Mutating a nanobody against 8-oxo-dGTP diphosphatase

The target was 8-oxo-dGTP diphosphatase from Alphaproteobacteria, or possibly one domain of it: MTDRRIVYVSAGVLMQPDRTLLVARRPAGKAMAGLWELPGGKIEVGETPEEALVRELREEIAVTVHPAKASPLTFASHAYDNFHLVMPVFLVRDWDGEPTPREGQELKFVAPGDLHDLDAPEADLPLFDFIRDFDKAGGFA

The starting binder was this nanobody: DVQLQESGGGLVQAGGSLRLSCAASGSRIKSYTVGWWRQAPGKEREFVARIAGRGRTKLADSVKGRFTISIDSAENTLALQMNRLKPEDTAVYYCFAGDVFEYWGQGTQVTVSS

Structure prediction before any mutation:
Amino acid sequence: MTDRRIVYVSAGVLMQPDRTLLVARRPAGKAMAGLWELPGGKIEVGETPEEALVRELREEIAVTVHPAKASPLTFASHAYDNFHLVMPVFLVRDWDGEPTPREGQELKFVAPGDLHDLDAPEADLPLFDFIRDFDKAGGFA
Amino acid sequence: DVQLQESGGGLVQAGGSLRLSCAASGSRIKSYTVGWWRQAPGKEREFVARIAGRGRTKLADSVKGRFTISIDSAENTLALQMNRLKPEDTAVYYCFAGDVFEYWGQGTQVTVSS
């Protein structure tokens, strides 16, 4: 039998009323510098996906989110040869604090239709496609 | 999990060319963001080139028009073709692959003499 490790990452679509969402560009000097992603991070042992997202948002961008305000939106599933990535994604429309880069990243709000212009990791591309298509279908209204 | 081994470094005269290769084992590099970084003596490590999702490439401004990055899926290798080399390109060149985790090679020295 071949065992495949599953790696869990929680991510957030932080959306303003104008339906722009927050993206973060990895800081200079890191291996994957300049790539854009949704804010979030690995789910630690003992955390729920919502707890992991709330922790990562506070740590990365100084934003406080009540866990009840993180609504399940979708998940990404991506196979690598030696592990499988599962990424629960939450919609967040309400948060305390001004998004502030705390890890040297660049932050901006972009329209869903502009996501395809961003350089991103391979695993994130289907998620960006989903977000664009969901918005075109009126899903964020 | 993924092991990376660079080759193809060496000494070359300014204006010359080198081709770096990075062999991957343990996983197919096509599934990752892959690329090259370099570090000159006394300087911080700097980005050179990468291939990200859907084959999108990015090169540092200092190497655009001179360097080309490519993947050979059959050989599971990443290549960096370096043309019109300058003394400023002298550095240790590192192969990397990234996903949730980051993997690095040991580096290969490139020295460009006048």

Let's begin with the site, which was mostly loops. On the target, it took in Gly29 to Leu35, Ala79 to Leu85, and the acidic, partly helical stretch from His116 to Leu125, along with Arg5, Val7 and Lys42. Numbering runs sequentially along each chain, with no antibody scheme.

Every structure and binding change here was predicted by computation, and none was observed. Each candidate was made by mutating the baseline, the best binder so far, and was compared with it. Our first baseline could not be placed reliably on the target.

Candidate 1. Against the target, the p.Ser31Lys variant was predicted to perform better than the baseline, and replaced it. The binder now had a defined position, with Lys31 in CDR1 hydrogen bonding to the backbone of target Ala79 and lying against target Tyr80. Lysine's long chain and polar tip probably supplied an anchor beyond serine's reach.

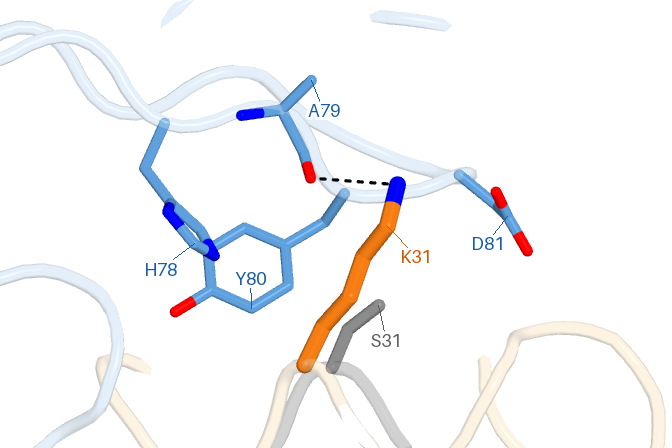
Here is p.Ser31Lys near target Ala79 and Tyr80, with the old side chain gray, the new one orange and target residues blue. The close-ups each come from a single predicted structure, whose polar contacts are dashed; only those that persist from model to model count as bonds in the text.

Candidate 2. Together, p.Lys58Ala and p.Asp99Ser were flagged for a possible affinity gain in the model, and both were kept. In CDR2, Lys58 had sat near target Arg25, positive beside positive, whereas alanine made no lasting contact. In CDR3, Ser99 still touched target Tyr80 but lacked aspartate's hydrogen bond to it. Binder Arg28 also gained a salt bridge to target Asp81. Relieving repulsion may have helped, but neither mutation was tested alone.

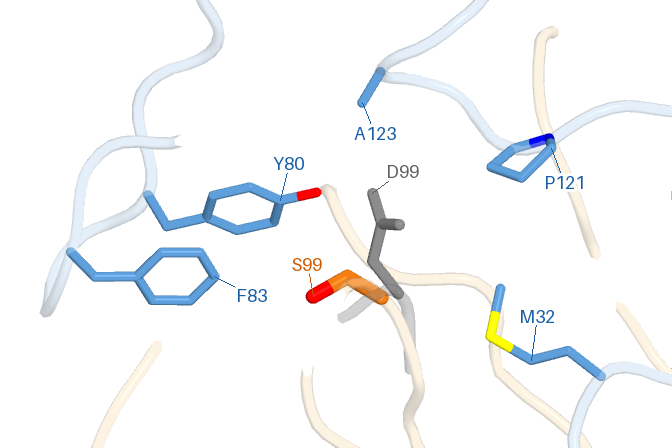
This is p.Asp99Ser beside target Tyr80 and Phe83.

Candidate 3. The variant with p.Phe96Trp and p.Val100Trp was expected to lose a great deal of affinity, and was dropped. In CDR3, Phe96 had rested on target Ala31 and Met32, and Val100 on target Lys42, Phe83 and Leu85. With two bulky tryptophans, no reliable arrangement emerged. Crowding was plausible, though this pair could not tell us where.

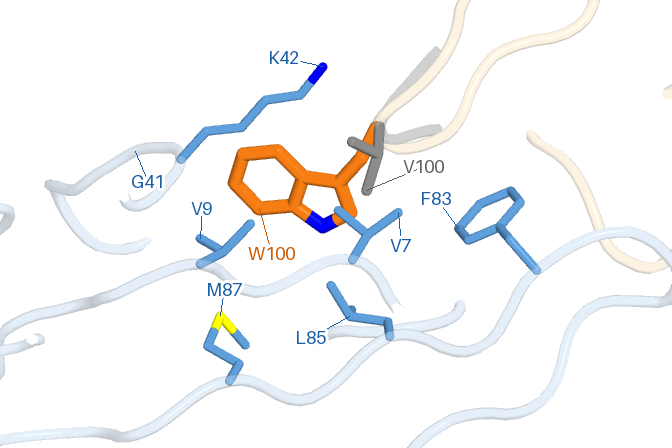
Target Lys42, Phe83 and Leu85 appear around p.Val100Trp.

Candidate 4. After p.Phe96Trp alone, the binder was predicted to hold on far more loosely than the baseline. Tryptophan touched the same target residues, Ala31 and Met32, so the contacts did not explain the loss. Perhaps the larger ring fitted poorly. Phe96 stayed, and since this mutation was costly by itself, the previous loss could not be pinned on Trp100.

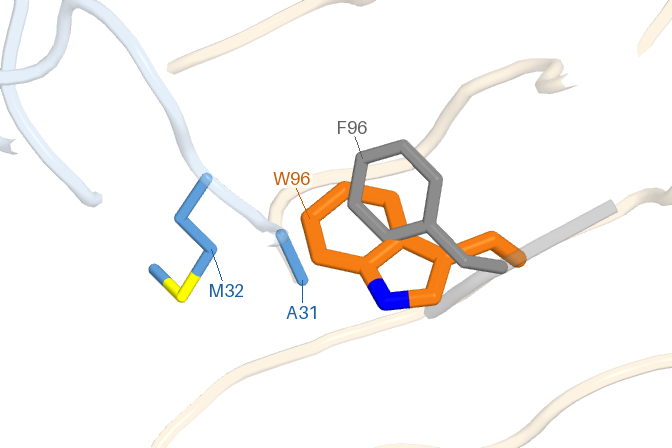
We see p.Phe96Trp with target Ala31 and Met32.

Candidate 5. The computed outcome of p.Arg50Lys for target engagement was a large loss. In CDR2, Arg50 had leaned on target Leu35 and formed a salt bridge with target Asp119. Lysine lost the bridge and only grazed target Ala33 and Leu35. Positive charge alone was evidently insufficient, and arginine's longer reach and flat, branched tip probably mattered.

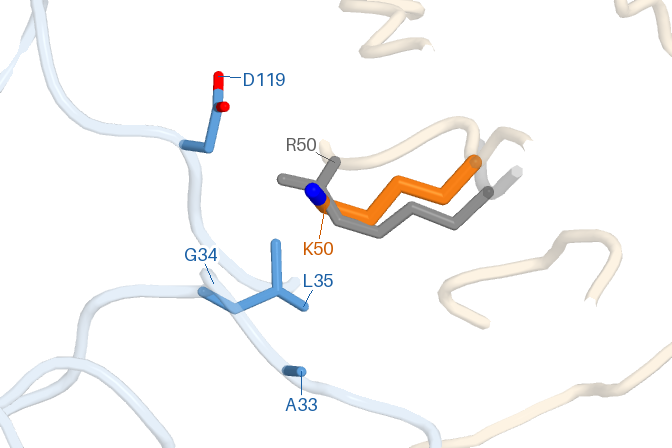
Here p.Arg50Lys is drawn with target Ala33, Leu35 and Asp119.

Candidate 6. The p.Gly53Asp variant performed far worse than the baseline in the prediction. Gly53, in CDR2, had made a backbone-to-backbone hydrogen bond with target Ala120. With aspartate, the binder could no longer be placed with confidence. So close an approach may leave little room for a side chain, especially an acidic one near target Glu122.

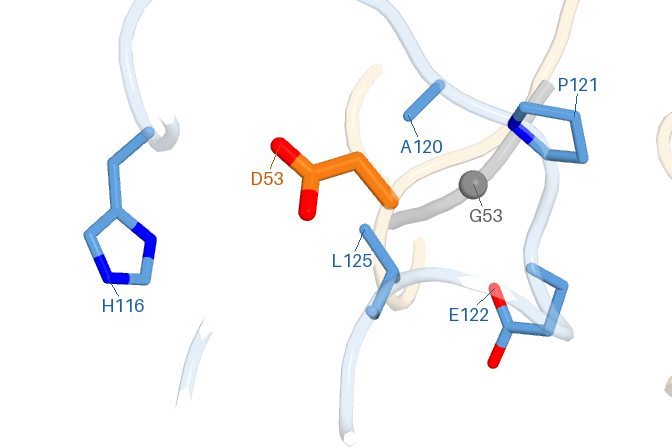
This view shows p.Gly53Asp near target Ala120, Pro121 and Glu122.

Candidate 7. For p.Arg56Tyr, the model flagged a possible affinity loss. Arg56, also in CDR2, had hydrogen bonded to the backbone of target His116, Asp117 and Leu118, and paired with the charge of target Asp119. Tyrosine merely lay against the last two, and binder Arg54 lost its backbone bond to target Glu122. A neutral ring apparently could not replace that polar network, so Arg56 stayed.

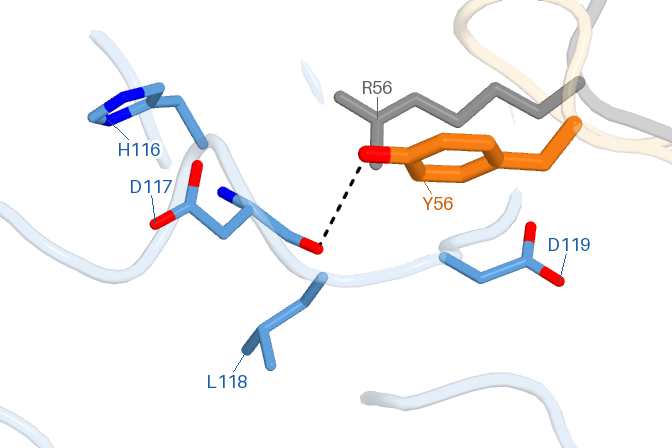
Target His116, Asp117, Leu118 and Asp119 accompany p.Arg56Tyr.

Candidate 8. The p.Thr33Val variant was expected to keep roughly the baseline's affinity. In CDR1, Thr33 had nestled against target Met32 and Leu35. Valine, similar in shape, kept both contacts and added target Pro121. The hydroxyl thus seemed dispensable, but with no clear gain, threonine was retained.

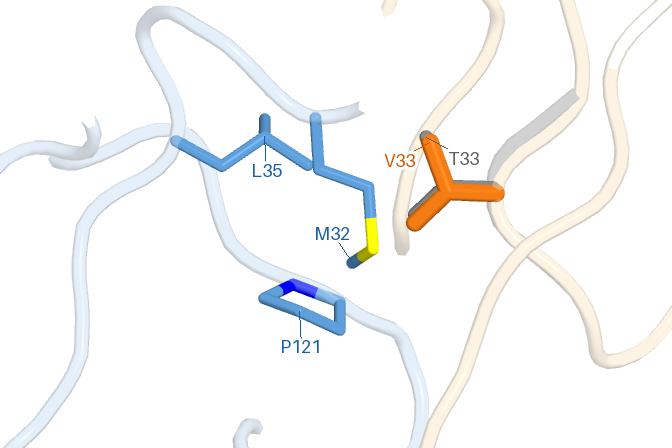
Here is p.Thr33Val among target Met32, Leu35 and Pro121.

Candidate 9. After p.Ser27Asn and p.Arg50Tyr, the modelled binder held the target more loosely than the baseline did, and both were discarded. In CDR1, Asn27 touched target Asp81 without serine's hydrogen bond. Tyr50 still met target Leu35, but offered target Asp119 a hydrogen bond in place of a salt bridge. That echoed the lysine result, although either mutation could have contributed.

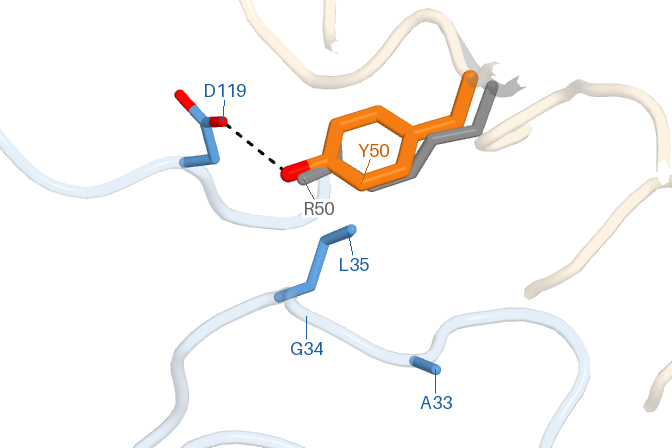
We see p.Arg50Tyr beside target Leu35 and Asp119.

Candidate 10. The predicted outcome of p.Thr33Tyr was a large loss of engagement. Where threonine had fitted against target Met32 and Leu35, tyrosine left the binder without a dependable placement. Since valine had been tolerated, size was the likely problem.

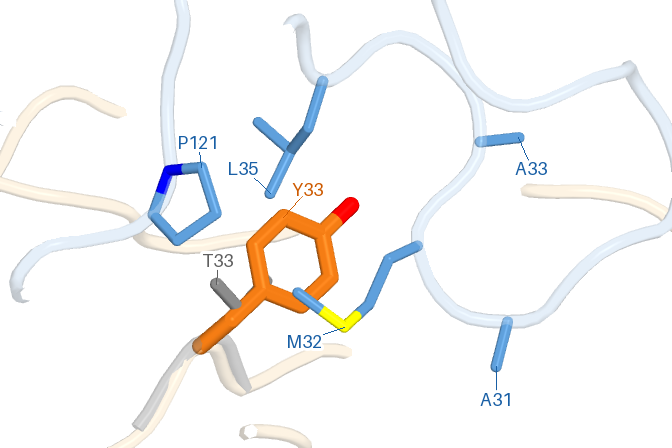
This is p.Thr33Tyr near target Met32, Leu35 and Pro121.

Candidate 11. Against the target, p.Ser99Ile was computed to perform worse than the baseline. Isoleucine touched target Tyr80 as serine had, but other contacts gave way. Binder Lys31 lost its bond to target Ala79, binder Tyr32 left target Tyr80, and binder Val100 left target Phe83. The branched side chain may have wedged the surfaces apart.

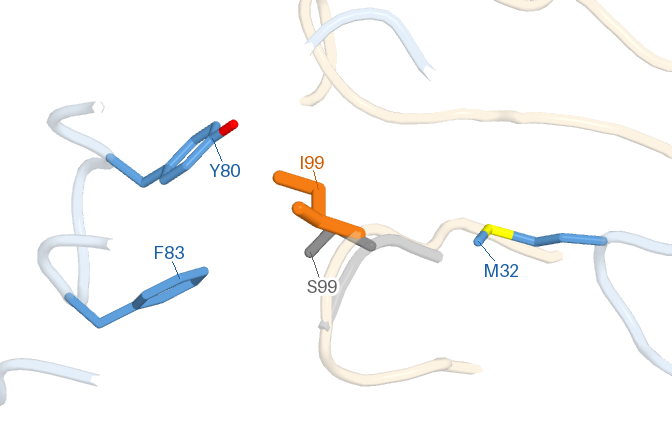
Target Met32, Tyr80 and Phe83 are shown with p.Ser99Ile.

Candidate 12. The flag on p.Ser99Asn was a possible loss of predicted affinity. Asparagine kept the contact with target Tyr80 and added target Phe83, so the contacts gave no obvious reason. With both a greasy and a polar replacement faring worse, serine's small size seemed to suit this spot, and it stayed.

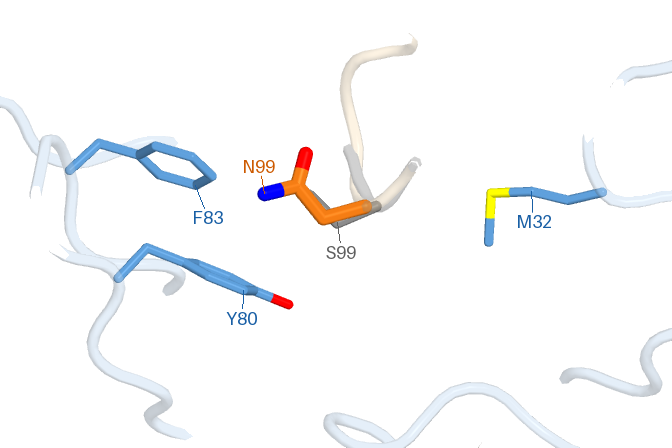
Here p.Ser99Asn appears beside target Tyr80 and Phe83.

Candidate 13. The p.Arg54Gly variant was predicted to gain affinity, and became the baseline. This CDR2 position lost its contact with target Leu125 but kept its backbone hydrogen bond to target Glu122. Elsewhere at target Asp81, binder Ser27 gained a contact and binder Arg28 lost its salt bridge. Those changes hardly explained a gain, but glycine may have let the loop settle more comfortably.

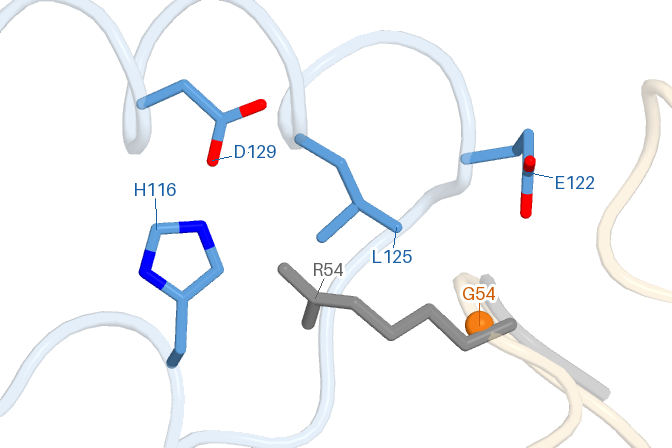
This view shows p.Arg54Gly with target Glu122 and Leu125.

Candidate 14. After p.Gly53Arg and p.Gly54Val, the binder was expected to hold on far more loosely than the baseline. Arg53 bonded to the backbone of target His116, Leu118 and Ala120, and touched target Pro121, Glu122 and Leu125. Yet both glycines' original backbone bonds were gone, Val54 found no stable partner, and binder Ala52 left target Leu35. The loop had probably been distorted, though we could not separate the two mutations. Both glycines stayed.

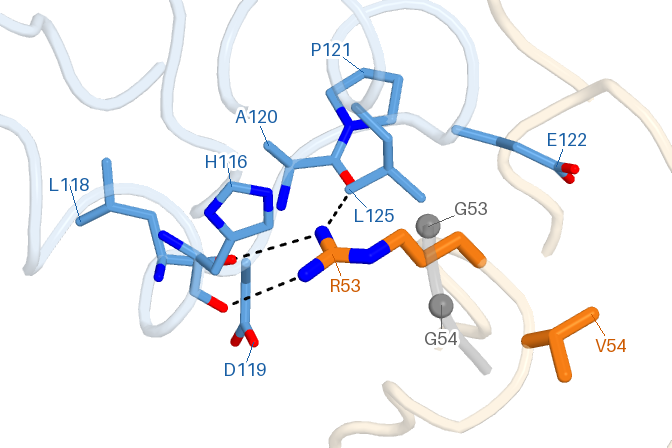
Here are p.Gly53Arg and p.Gly54Val near target His116, Leu118, Ala120 and Glu122.

Candidate 15. The modelled outcome of p.Gly98Ala for target engagement was an improvement, and it was carried forward. In CDR3, glycine had only brushed target Met32, whereas alanine sat against it. Binder Glu102 gained a hydrogen bond to the backbone of target Ala31, while binder Trp37 lost contact with that residue. The added methyl group plausibly filled a small hydrophobic gap.

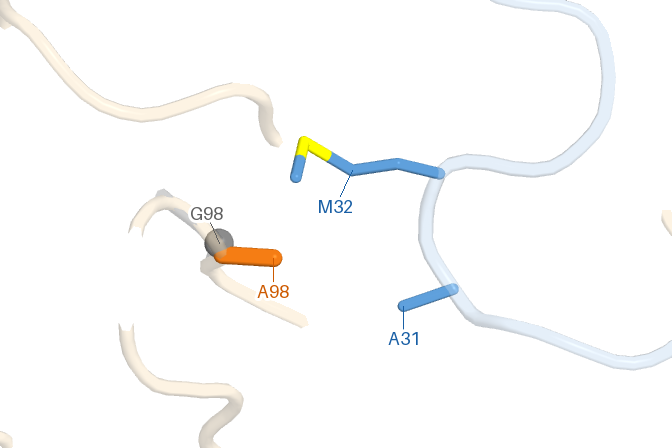
We see p.Gly98Ala next to target Ala31 and Met32.

Candidate 16. The p.Gly53Ala variant was predicted to perform worse than the baseline. Alanine preserved the backbone bond to target Ala120 and added contacts with target Pro121, Glu122 and Leu125. Why, then, the loss? The contacts did not say, but every replacement for Gly53 had appeared in a poorer candidate, suggesting tight space or a backbone shape that favors glycine.

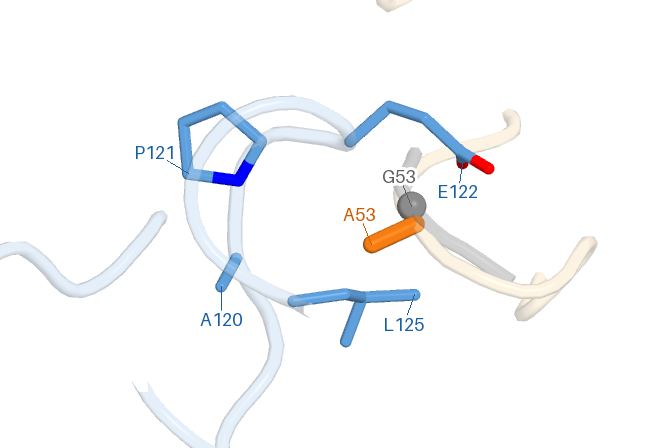
This is p.Gly53Ala by target Ala120, Pro121, Glu122 and Leu125.

Candidate 17. The model flagged p.Val100Tyr for a possible affinity loss. Valine had rested on target Phe83 and Leu85. Tyrosine kept the first, gave up the second, and reached target Val7 and Val9. A rigid ring may have fitted this hydrophobic patch less well, and valine was retained.

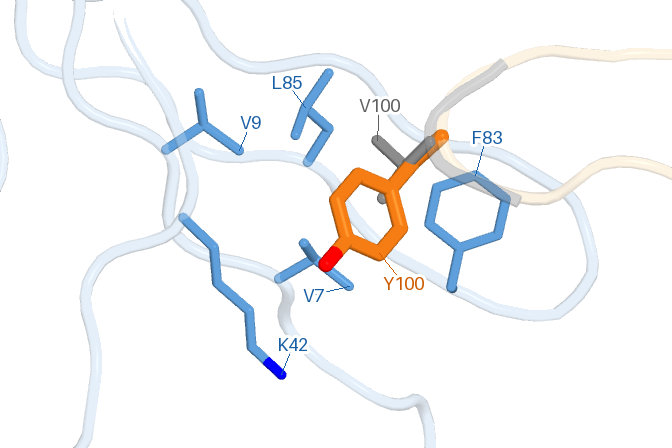
Target Val7, Val9, Phe83 and Leu85 surround p.Val100Tyr.

Candidate 18. The variant with p.Tyr32Phe and p.Val100Glu was expected to match the baseline's affinity, more or less, and was not adopted. In CDR1, Phe32 kept tyrosine's contact with target Tyr80 and added target Phe83. Glu100 retained target Phe83 and Leu85, reached target Val7 and Val9, and made a backbone hydrogen bond with target Lys42. Binder Ser27 switched its hydrogen bond from target Asp81 to Asn82. Both mutations may have been neutral, or their effects may have cancelled.

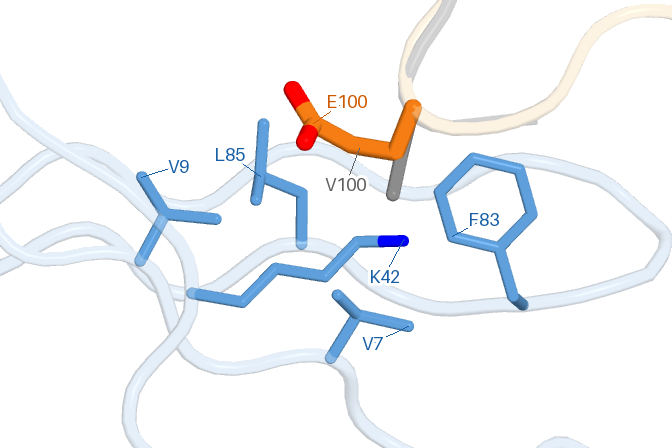
Here p.Val100Glu is drawn with target Val7, Val9, Lys42, Phe83 and Leu85.

That left candidate 15 as the overall best, carrying p.Ser31Lys, p.Arg54Gly, p.Lys58Ala, p.Gly98Ala and p.Asp99Ser. It was predicted to bind far better than the start, with a confidently modelled interface.

Its sequence was: DVQLQESGGGLVQAGGSLRLSCAASGSRIKKYTVGWWRQAPGKEREFVARIAGGGRTALADSVKGRFTISIDSAENTLALQMNRLKPEDTAVYYCFAASVFEYWGQGTQVTVSS

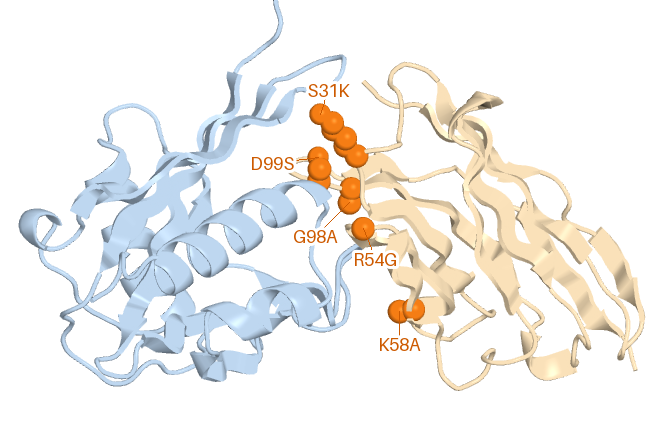
The whole final complex shows the target in pale blue, the binder in pale orange and the side chains that differ from the start as orange spheres.

So what did this target want? Along its acidic stretch, the predictions favored arginines at binder positions 50 and 56, both paired with target Asp119, and glycines at 53 and 54, bonding through their backbones to target Ala120 and Glu122. Around target Ala31, Met32 and Leu35, they favored closely sized binder residues: threonine or valine at 33, phenylalanine at 96 and alanine at 98. Along target Ala79 to Leu85, they favored binder Lys31, a small serine at 99 and a compact valine at 100, though glutamate there was tolerated alongside binder Phe32.

The predictions argued against larger rings at binder positions 33, 96 and 100, any side chain at 53, extra bulk at 99, and replacing either of those arginines. More tentatively, they discouraged a positive charge at binder position 58, near target Arg25. Extra contacts alone were a poor guide, and preserving the close fit and the polar anchors appeared to matter more.